# Side-chain replacements in an antibody Fv against a YCII-related protein

The target is a YCII-related domain-containing protein from Bacillales.

Target sequence: MAYFAAILEMQDESKNLTYRPHHLEYLEQLGKEGKVFAKGPFGDGSGGMVIYIADNVEKAKQLAENDPYVQEGVRKLDLREWKLQLVQA

Starting Fv, with each chain numbered sequentially: VH: QVQLVQSGAEVKKPGASVKVSCKASGYTFTTYDMNWVRQAPGQGLEWMGEIYPGSGFAYYDEKFQGRVTMTRDTSISTAYMELSRLRSDDTAVYYCARSEYEGYGDFDYWGQGTTVTVSS VL: DIQMTQSPSFLSASVGDRVTITCRASQSVSKFLAWYQQKPEKAPKRLIYKADNLSSGVPSRFSGSGSGTEFTLTISSLQPEDFATYYCQQGLYLPLTFGQGTKLEIK

Modelled complex:
Amino acid sequence: MAYFAAILEMQDESKNLTYRPHHLEYLEQLGKEGKVFAKGPFGDGSGGMVIYIADNVEKAKQLAENDPYVQEGVRKLDLREWKLQLVQA
Amino acid sequence: QVQLVQSGAEVKKPGASVKVSCKASGYTFTTYDMNWVRQAPGQGLEWMGEIYPGSGFAYYDEKFQGRVTMTRDTSISTAYMELSRLRSDDTAVYYCARSEYEGYGDFDYWGQGTTVTVSS
Amino acid sequence: DIQMTQSPSFLSASVGDRVTITCRASQSVSKFLAWYQQKPEKAPKRLIYKADNLSSGVPSRFSGSGSGTEFTLTISSLQPEDFATYYCQQGLYLPLTFGQGTKLEIK
Repeated sequence: MAYFAAILEMQDESKNLTYRPHHLEYLEQLGKEGKVFAKGPFGDGSGGMVIYIADNVEKAKQLAENDPYVQEGVRKLDLREWKLQLVQA
Repeated sequence: QVQLVQSGAEVKKPGASVKVSCKASGYTFTTYDMNWVRQAPGQGLEWMGEIYPGSGFAYYDEKFQGRVTMTRDTSISTAYMELSRLRSDDTAVYYCARSEYEGYGDFDYWGQGTTVTVSS
Repeated sequence: DIQMTQSPSFLSASVGDRVTITCRASQSVSKFLAWYQQKPEKAPKRLIYKADNLSSGVPSRFSGSGSGTEFTLTISSLQPEDFATYYCQQGLYLPLTFGQGTKLEIK
């Protein structure tokens, strides 16, 4: 089990509102399955990020590429394994 | 403090156009969506569309496609909604309402409303 | 379009009563549901977002619950200032849609 950062850079704004509900629905379902650690938009409006939980990069790639935002060319995907270390406050 | 202040009431004839303004203050204008919602007298609320002020891209409900234009001027933090070819059933109070970019689709702050009356 | 249906459309109640208003979506909207209060000649005010989160400055007697297709707004002990019209609104699918409203009046 590992963590993978999916950066979703805006690519086609004309499609964003059309596919937003499908994207949010996809992440909600994956969250119920324990496959999403965190998600949210960037504050500057340039896109967003999803942190996937998967066994390996191949499984994470399947999850990230099945996102409607990626499939429909709304967002450009940059996927990397993230060796997460939580910082205690 | 977040505030959305709208332009004043308008009286129009059928076939004319109206342009309502919504001036935002108390937050970074370009990082939230702006929505337009109307309410006919004695009726419920009807979403018309939204604009992202950062890019200027707008999405319209199909019912208004071809008659509505949503724009903004980021230098004065102001959003605009223009409705053309007005009919008597366009008589309503028009609200601007802010939502978070890719949030839960709810409207956290509303303007005071602009009454548009369309009559012969 | 997602139809949002509120029940009841009209409600008469006394100060101190517990009031429940329901909202049904024509298909699942997950937790993307908000509640608004609107007083005559005023803009709506958000009470609840994401089905069950209380907006800042809203009294704790207001609460929301539900997911999917059925949602409730509850006022645990009705106050004089709570007489208003209440709307639910789904935020998942475009066009964003509102329920028809529930008018709450003093008995």

Every structure and every effect on binding described here is a computed prediction, with nothing measured.

## 1. VH D33F

The starting Fv is the first reference. Phenylalanine replaces VH D33, a CDR-H1 aspartate that forms a salt bridge with target R20. In predicted binding, the variant has a large advantage and becomes the reference.

VH F33 makes no consistent contact, but the Fv shifts. VH T31 and Y101 gain packing against target P41 and G40, respectively, and VH E102 hydrogen-bonds to target H23. VH E50 leaves target L17 and R20, and VH S55 loses its bond to target E13. The benefit probably comes from this repositioning.

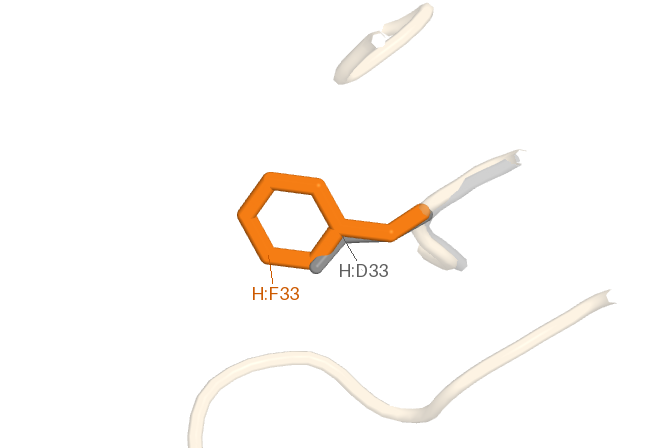
VH D33F, with the old binder laid onto the new pose, the old side chain gray and the new one orange; target residues, blue in other close-ups, are too distant to appear. These views use one predicted model apiece and draw its polar contacts as dashes; the text counts only contacts that most of the models share.

## 2. VL F32M and L94D

VL F32 in CDR-L1, resting against target L24 and E28, becomes methionine. VL L94 in CDR-L3, against target L17 and R20, becomes aspartate. The modelled interface is much less stable, so the reference stays.

The variant cannot be placed reliably. Losing a flat ring or putting a charge beside target L17 could each spoil hydrophobic packing.

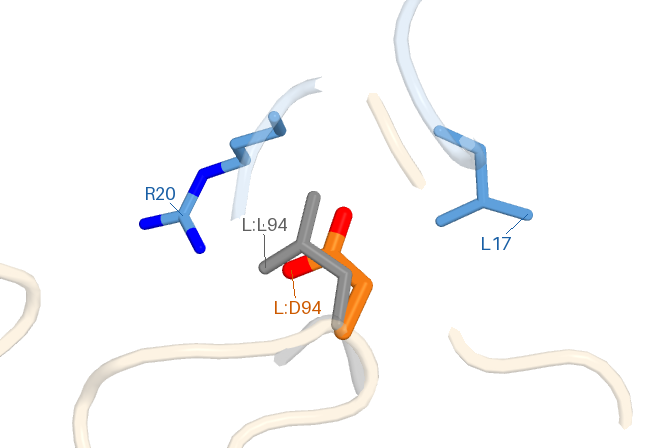
VL L94D beside target L17 and R20, with the variant laid onto the reference pose.

## 3. VH Y101L

Leucine replaces VH Y101 in CDR-H3, which lies over target G40, P41 and G48 and hydrogen-bonds to target R75. Owing to this replacement, the complex is predicted to weaken greatly, and the reference is kept.

No dependable arrangement emerges. Leucine lacks both the ring and the hydroxyl, which this pose may rely on.

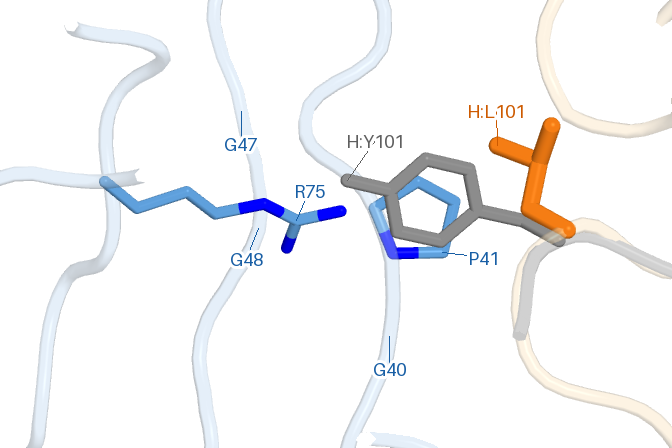
VH Y101L near target G40, P41, G48 and R75, with the variant laid onto the reference pose.

## 4. VH T30R and Y52F

VH T30 in CDR-H1, hydrogen-bonded to the backbone of target G43, becomes arginine. VH Y52 in CDR-H2, against target G45, becomes phenylalanine. Predicted binding strongly favors the reference, which stands.

The new contacts are uncertain. Arginine may be too long to reproduce threonine's bond, though the lost tyrosine hydroxyl could also matter.

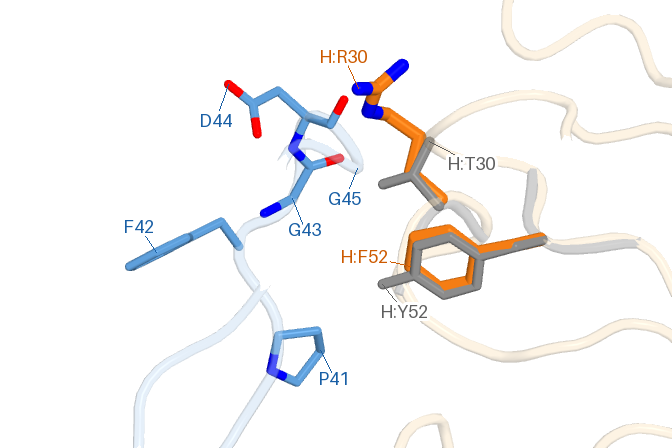
VH T30R and Y52F along target P41 to G45, with the variant laid onto the reference pose.

## 5. VH Y101W and G103R

Tryptophan replaces VH Y101 on the patch around target P41, and arginine replaces VH G103, which grazes target L24. The resulting interface is expected to be far less stable, and neither replacement is kept.

The Fv has no clear position. Both replacements enlarge CDR-H3, so crowding is plausible, as is repulsion from target R20.

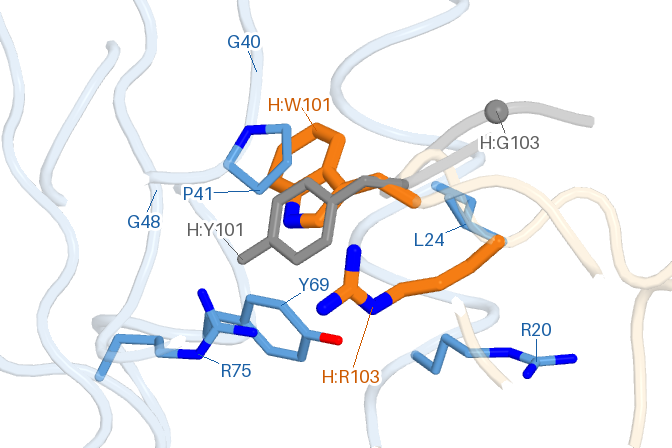
VH Y101W and G103R among target R20, L24, P41 and R75.

## 6. VH E102D

Aspartate replaces VH E102 in CDR-H3. The glutamate touches target H23 and L24, hydrogen-bonds to that histidine, and makes a backbone hydrogen bond with target K39 and a salt bridge with target R75. With this shortening, the modelled complex weakens sharply, leaving the reference in place.

The variant's geometry is unresolved. Since the charge is unchanged, the likely issue is the fit of a side chain one methylene shorter.

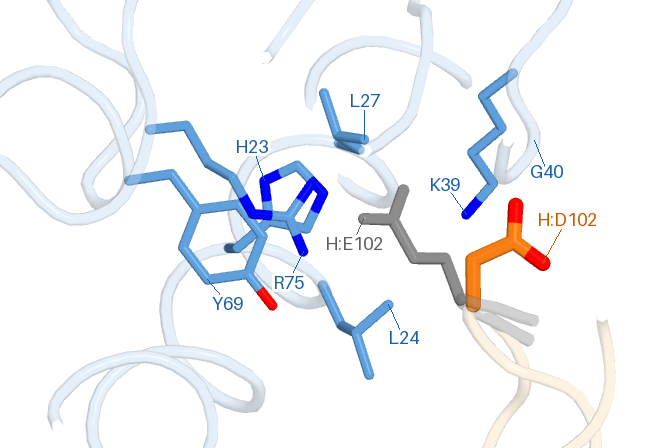
VH E102D with target H23, L24, K39 and R75.

## 7. VH Y101F and VL Y93F

Two tyrosines lose their hydroxyls: VH Y101, which hydrogen-bonds to target R75, and VL Y93 in CDR-L3, which leans on target P21. The reference holds a large advantage in predicted binding and remains.

No trustworthy contacts can be read. Losing the bond to target R75 is a reasonable suspect, but the two replacements cannot be separated.

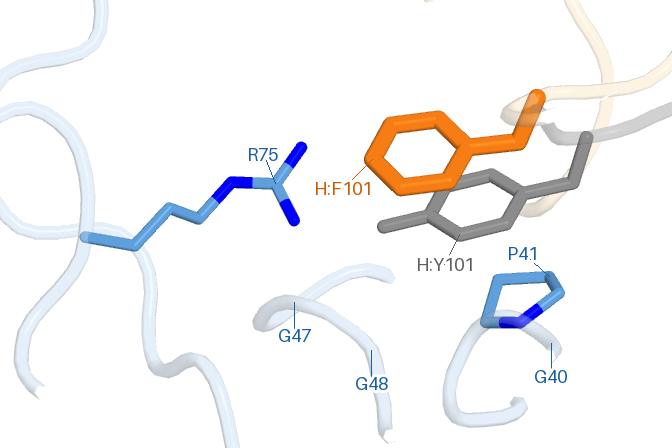
VH Y101F with target G40, P41, G48 and R75.

## 8. VH S55Y and VL G91N

VH S55 in CDR-H2, just brushing target G45, becomes tyrosine. VL G91 in CDR-L3, whose backbone hydrogen-bonds to target R20, becomes asparagine. Afterward the computed interface is much less stable, and the pair is dropped.

Where this variant sits is unclear. Adding a side chain at the glycine might distort its loop, or the tyrosine might lack room.

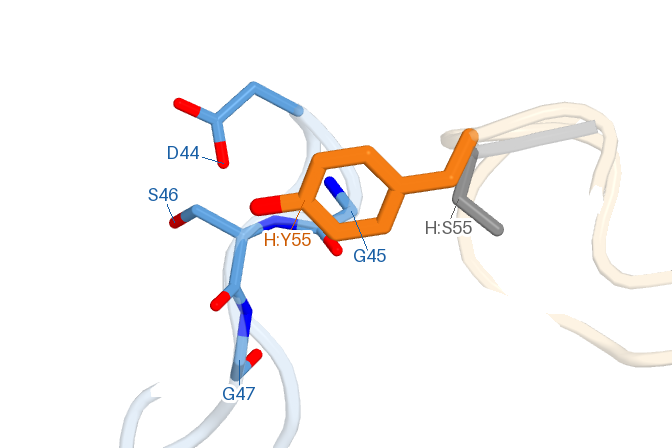
VH S55Y near target D44 to G47, with the variant laid onto the reference pose.

## 9. VL L92E and Y93W

Glutamate replaces VL L92 in CDR-L3, which contacts target P21, L24 and E25 and bonds through its backbone to target R20. Tryptophan replaces VL Y93, also against target P21. These replacements are predicted to weaken the complex severely, so the reference continues.

The prediction settles on no firm placement. An acid near target E25 may be repelled, and the larger ring may fit poorly.

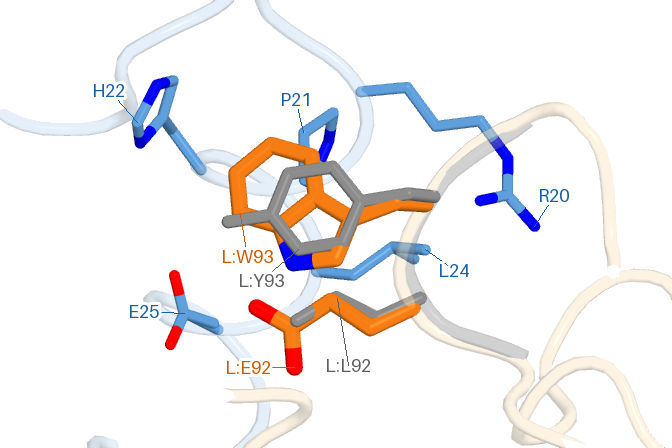
VL L92E and Y93W near target R20, P21, L24 and E25, with the variant laid onto the reference pose.

## 10. VL L92Q and L96F

VL L92 now becomes glutamine beside target P21, L24 and E25, while VL L96, in slight contact with target R20, becomes phenylalanine. Against the reference, this design is far behind in predicted binding and is set aside.

Its orientation is doubtful. No charge is added, so polarity at VL 92 or extra bulk at VL 96 may be responsible.

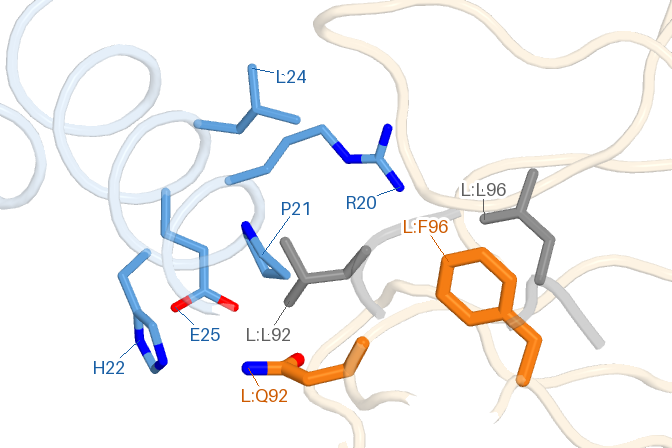
VL L92Q and L96F with target R20, P21, L24 and E25.

## 11. VH Y101L and VL L92M

Leucine replaces VH Y101, which contacts target G40, P41, G48 and R75. Methionine replaces VL L92, which contacts target R20, P21, L24 and E25. The modelled interface is more stable, and this design becomes the reference.

The pose shifts. VH L101 touches target P41 and bonds through its backbone to target R20, while VL M92 rests on target P21. VH E50 and S55 regain target L17 and E13, and VH Y52 bonds to the backbone of target D44. Hydrogen bonds from VH T30 to target G43 and VH E102 to target H23 disappear, as does packing between VH T31 and target P41.

Design 3 differs only in lacking VL L92M, so flexible methionine perhaps permits a pose that suits the leucine. Its effect alone is untested.

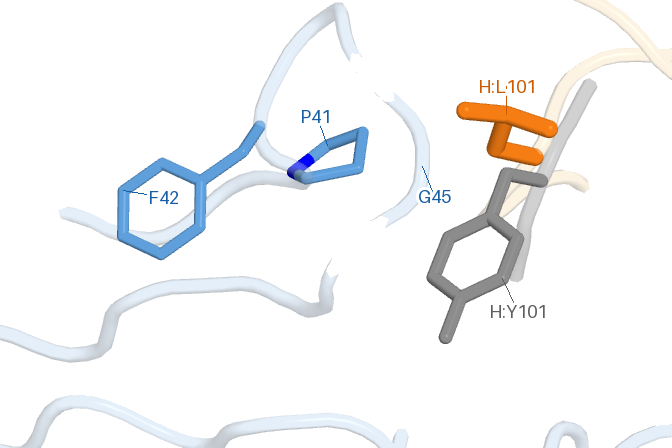
VH Y101L near target P41, F42 and G45, with the old binder laid onto the new pose.

## 12. VH Y52Q and S55Y

VH Y52, hydrogen-bonded to the backbone of target D44 and G45, becomes glutamine. VH S55, hydrogen-bonded to target E13, becomes tyrosine. Owing to the pair, the predicted complex weakens, and the reference stays.

VH Q52 only skims target G45, while VH Y55 lies against target M10, E13 and S46. The added packing apparently does not repay the lost hydrogen bonds.

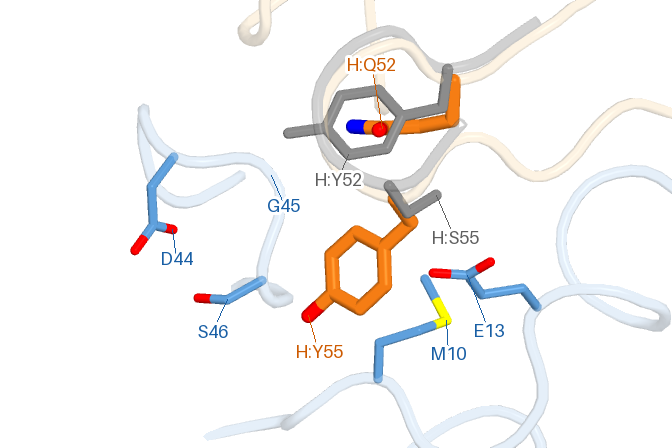
VH Y52Q and S55Y with target M10, E13, D44, G45 and S46.

## 13. VL F32I

Isoleucine replaces VL F32, whose ring spans target P21, L24 and E25. The advantage in predicted binding goes heavily to the reference, which is retained.

The variant finds no convincing position. As with methionine in design 2, a hydrophobic substitute does not suffice, suggesting that this helical surface prefers a broad, flat ring.

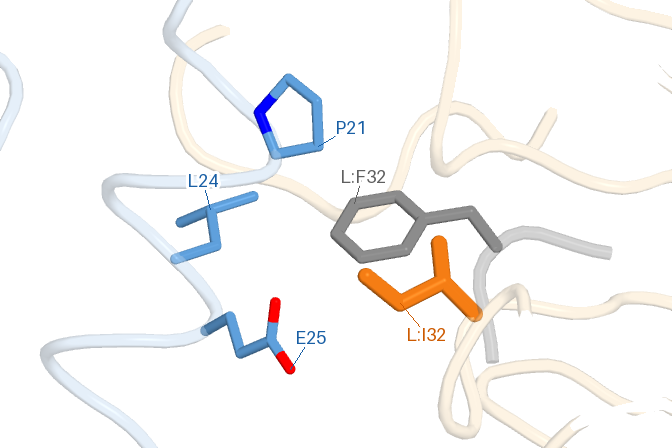
VL F32I with target P21, L24 and E25.

## 14. VH E102D

Aspartate again replaces VH E102, which now touches target P41 and forms a salt bridge with target R75. The interface is predicted to be far less stable, so glutamate stays.

VH D102 still touches target P41 but loses the salt bridge. VH G103 also loses its backbone bond to target R20, although VH F33 gains contact with that arginine. The shorter acid seems to disturb how CDR-H3 sits.

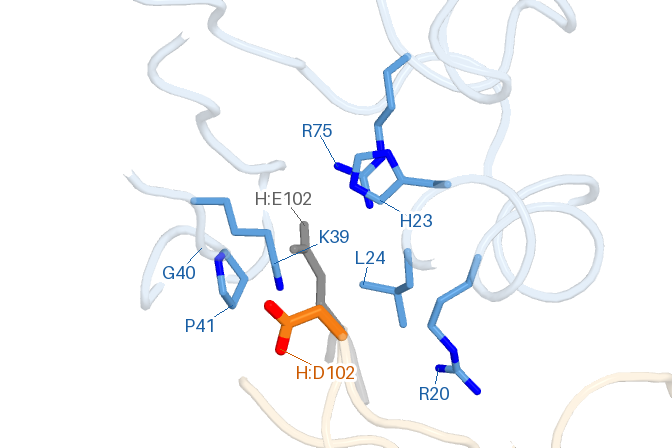
VH E102D with target R20, P41 and R75.

## 15. VH T31S and Y52S

Serine replaces both VH T31 in CDR-H1, which rests against target G43, and VH Y52, which bonds to the backbone of target D44 and G45. With these replacements the computed complex strengthens, giving a new reference.

VH S31 hydrogen-bonds to the backbone of target G43, while VH S52 only grazes target E13. Small side chains may suit this glycine-rich target loop, but neither replacement is isolated, and the contacts do not explain why losing the tyrosine's bonds is tolerated.

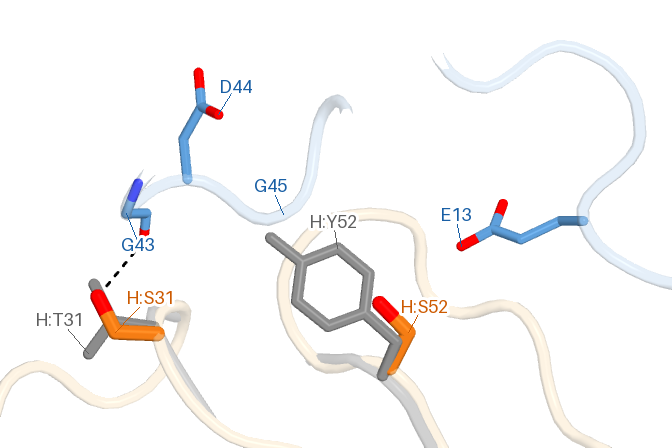
VH T31S and Y52S with target E13, G43, D44 and G45.

## 16. VH S52L and E102D

VH S52, at the edge of target E13, becomes leucine, and VH E102, against target P41 and R75, becomes aspartate. In predicted binding the reference leads by a wide margin and is kept.

VH L52 presses against target E13, and VH D102 keeps the salt bridge while bonding to target Y69. VH F33, E100 and L101 gain contacts with target L17, R20 and G45, respectively. These gains do not explain the result, though a nonpolar group beside target E13 could be costly.

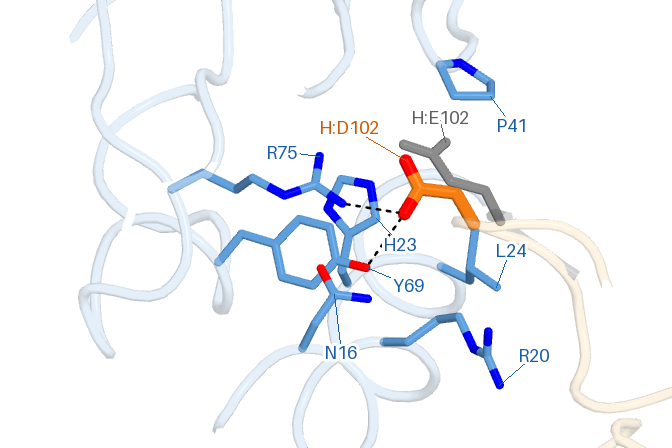
VH E102D with target R20, P41, Y69 and R75.

## 17. VH Y59R and Y104L

Arginine replaces VH Y59 in CDR-H2, which covers target L17, and leucine replaces VH Y104 in CDR-H3, which covers target L24. The modelled interface is less stable, and both tyrosines stay.

VH R59 still meets target L17 and adds a bond to the backbone of target S14, but VH L104 scarcely reaches target L24. Lost aromatic packing probably outweighs the new bond.

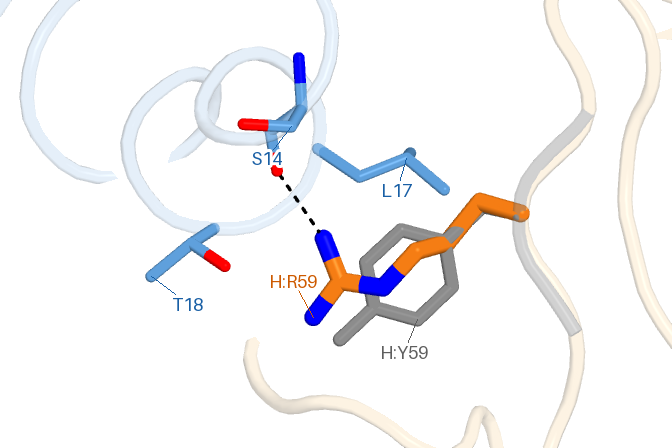
VH Y59R with target S14, L17 and T18.

## 18. VH F57Y and E102D

VH F57 in CDR-H2, lying against target E13 and S14, becomes tyrosine. VH E102, against target P41 and R75, becomes aspartate. Owing to the two replacements, the complex is expected to weaken, and the reference stands.

Both new residues keep the old contacts, including the salt bridge, so the cause is not evident. Every design with VH E102D falls behind, which hints that geometry matters even when the bridge survives.

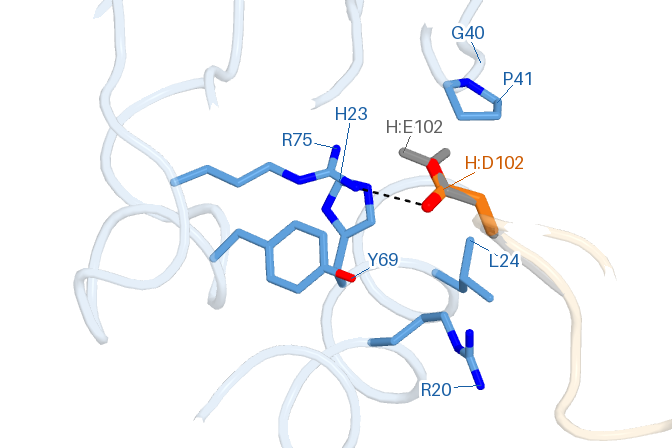
VH E102D with target G40, P41, Y69 and R75.

## What the target wants from a binder

Design 15 is the best overall, with predicted binding far better than the start. It carries VH T31S, D33F, Y52S and Y101L, together with VL L92M.

Final sequence: VH: QVQLVQSGAEVKKPGASVKVSCKASGYTFTSYFMNWVRQAPGQGLEWMGEISPGSGFAYYDEKFQGRVTMTRDTSISTAYMELSRLRSDDTAVYYCARSELEGYGDFDYWGQGTTVTVSS VL: DIQMTQSPSFLSASVGDRVTITCRASQSVSKFLAWYQQKPEKAPKRLIYKADNLSSGVPSRFSGSGSGTEFTLTISSLQPEDFATYYCQQGMYLPLTFGQGTKLEIK

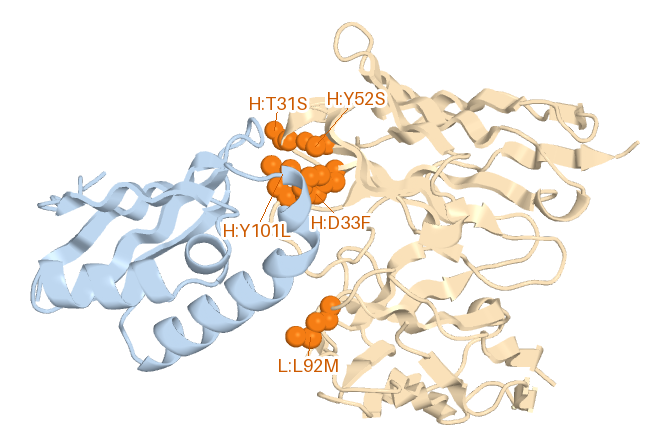
The whole final complex, with the target pale blue, the binder pale orange and side chains that differ from the start as orange spheres.

Along the target's helices, the predictions favor aromatic and hydrophobic cover: VL F32 and VH Y104 on target L24, VL M92 on target P21, VH F57 on target E13 and S14, and VH W47, VH Y59 and VL L94, joined by VH E50, around target L17. Polar contacts border this patch, with VH S55 and VL S30 hydrogen-bonding to target E13 and E25, and VL K50 pairing with target E28.

In CDR-H3, they favor glutamate at VH 102 for target R75, and backbone bonds from VH L101 and G103 to target R20. Leucine at VH 101, against target P41, is favored only alongside VL M92. Serines at VH 31 and 52 are favored as a pair, and phenylalanine is preferred to aspartate at VH 33 despite making no steady contact.

The predictions argue against shortening VH E102 or removing the ring of VL F32. More tentatively, since these replacements come in pairs, they disfavor acidic or polar side chains at VL 92 and 94, and added bulk at VH S55, VH G103 or VL G91.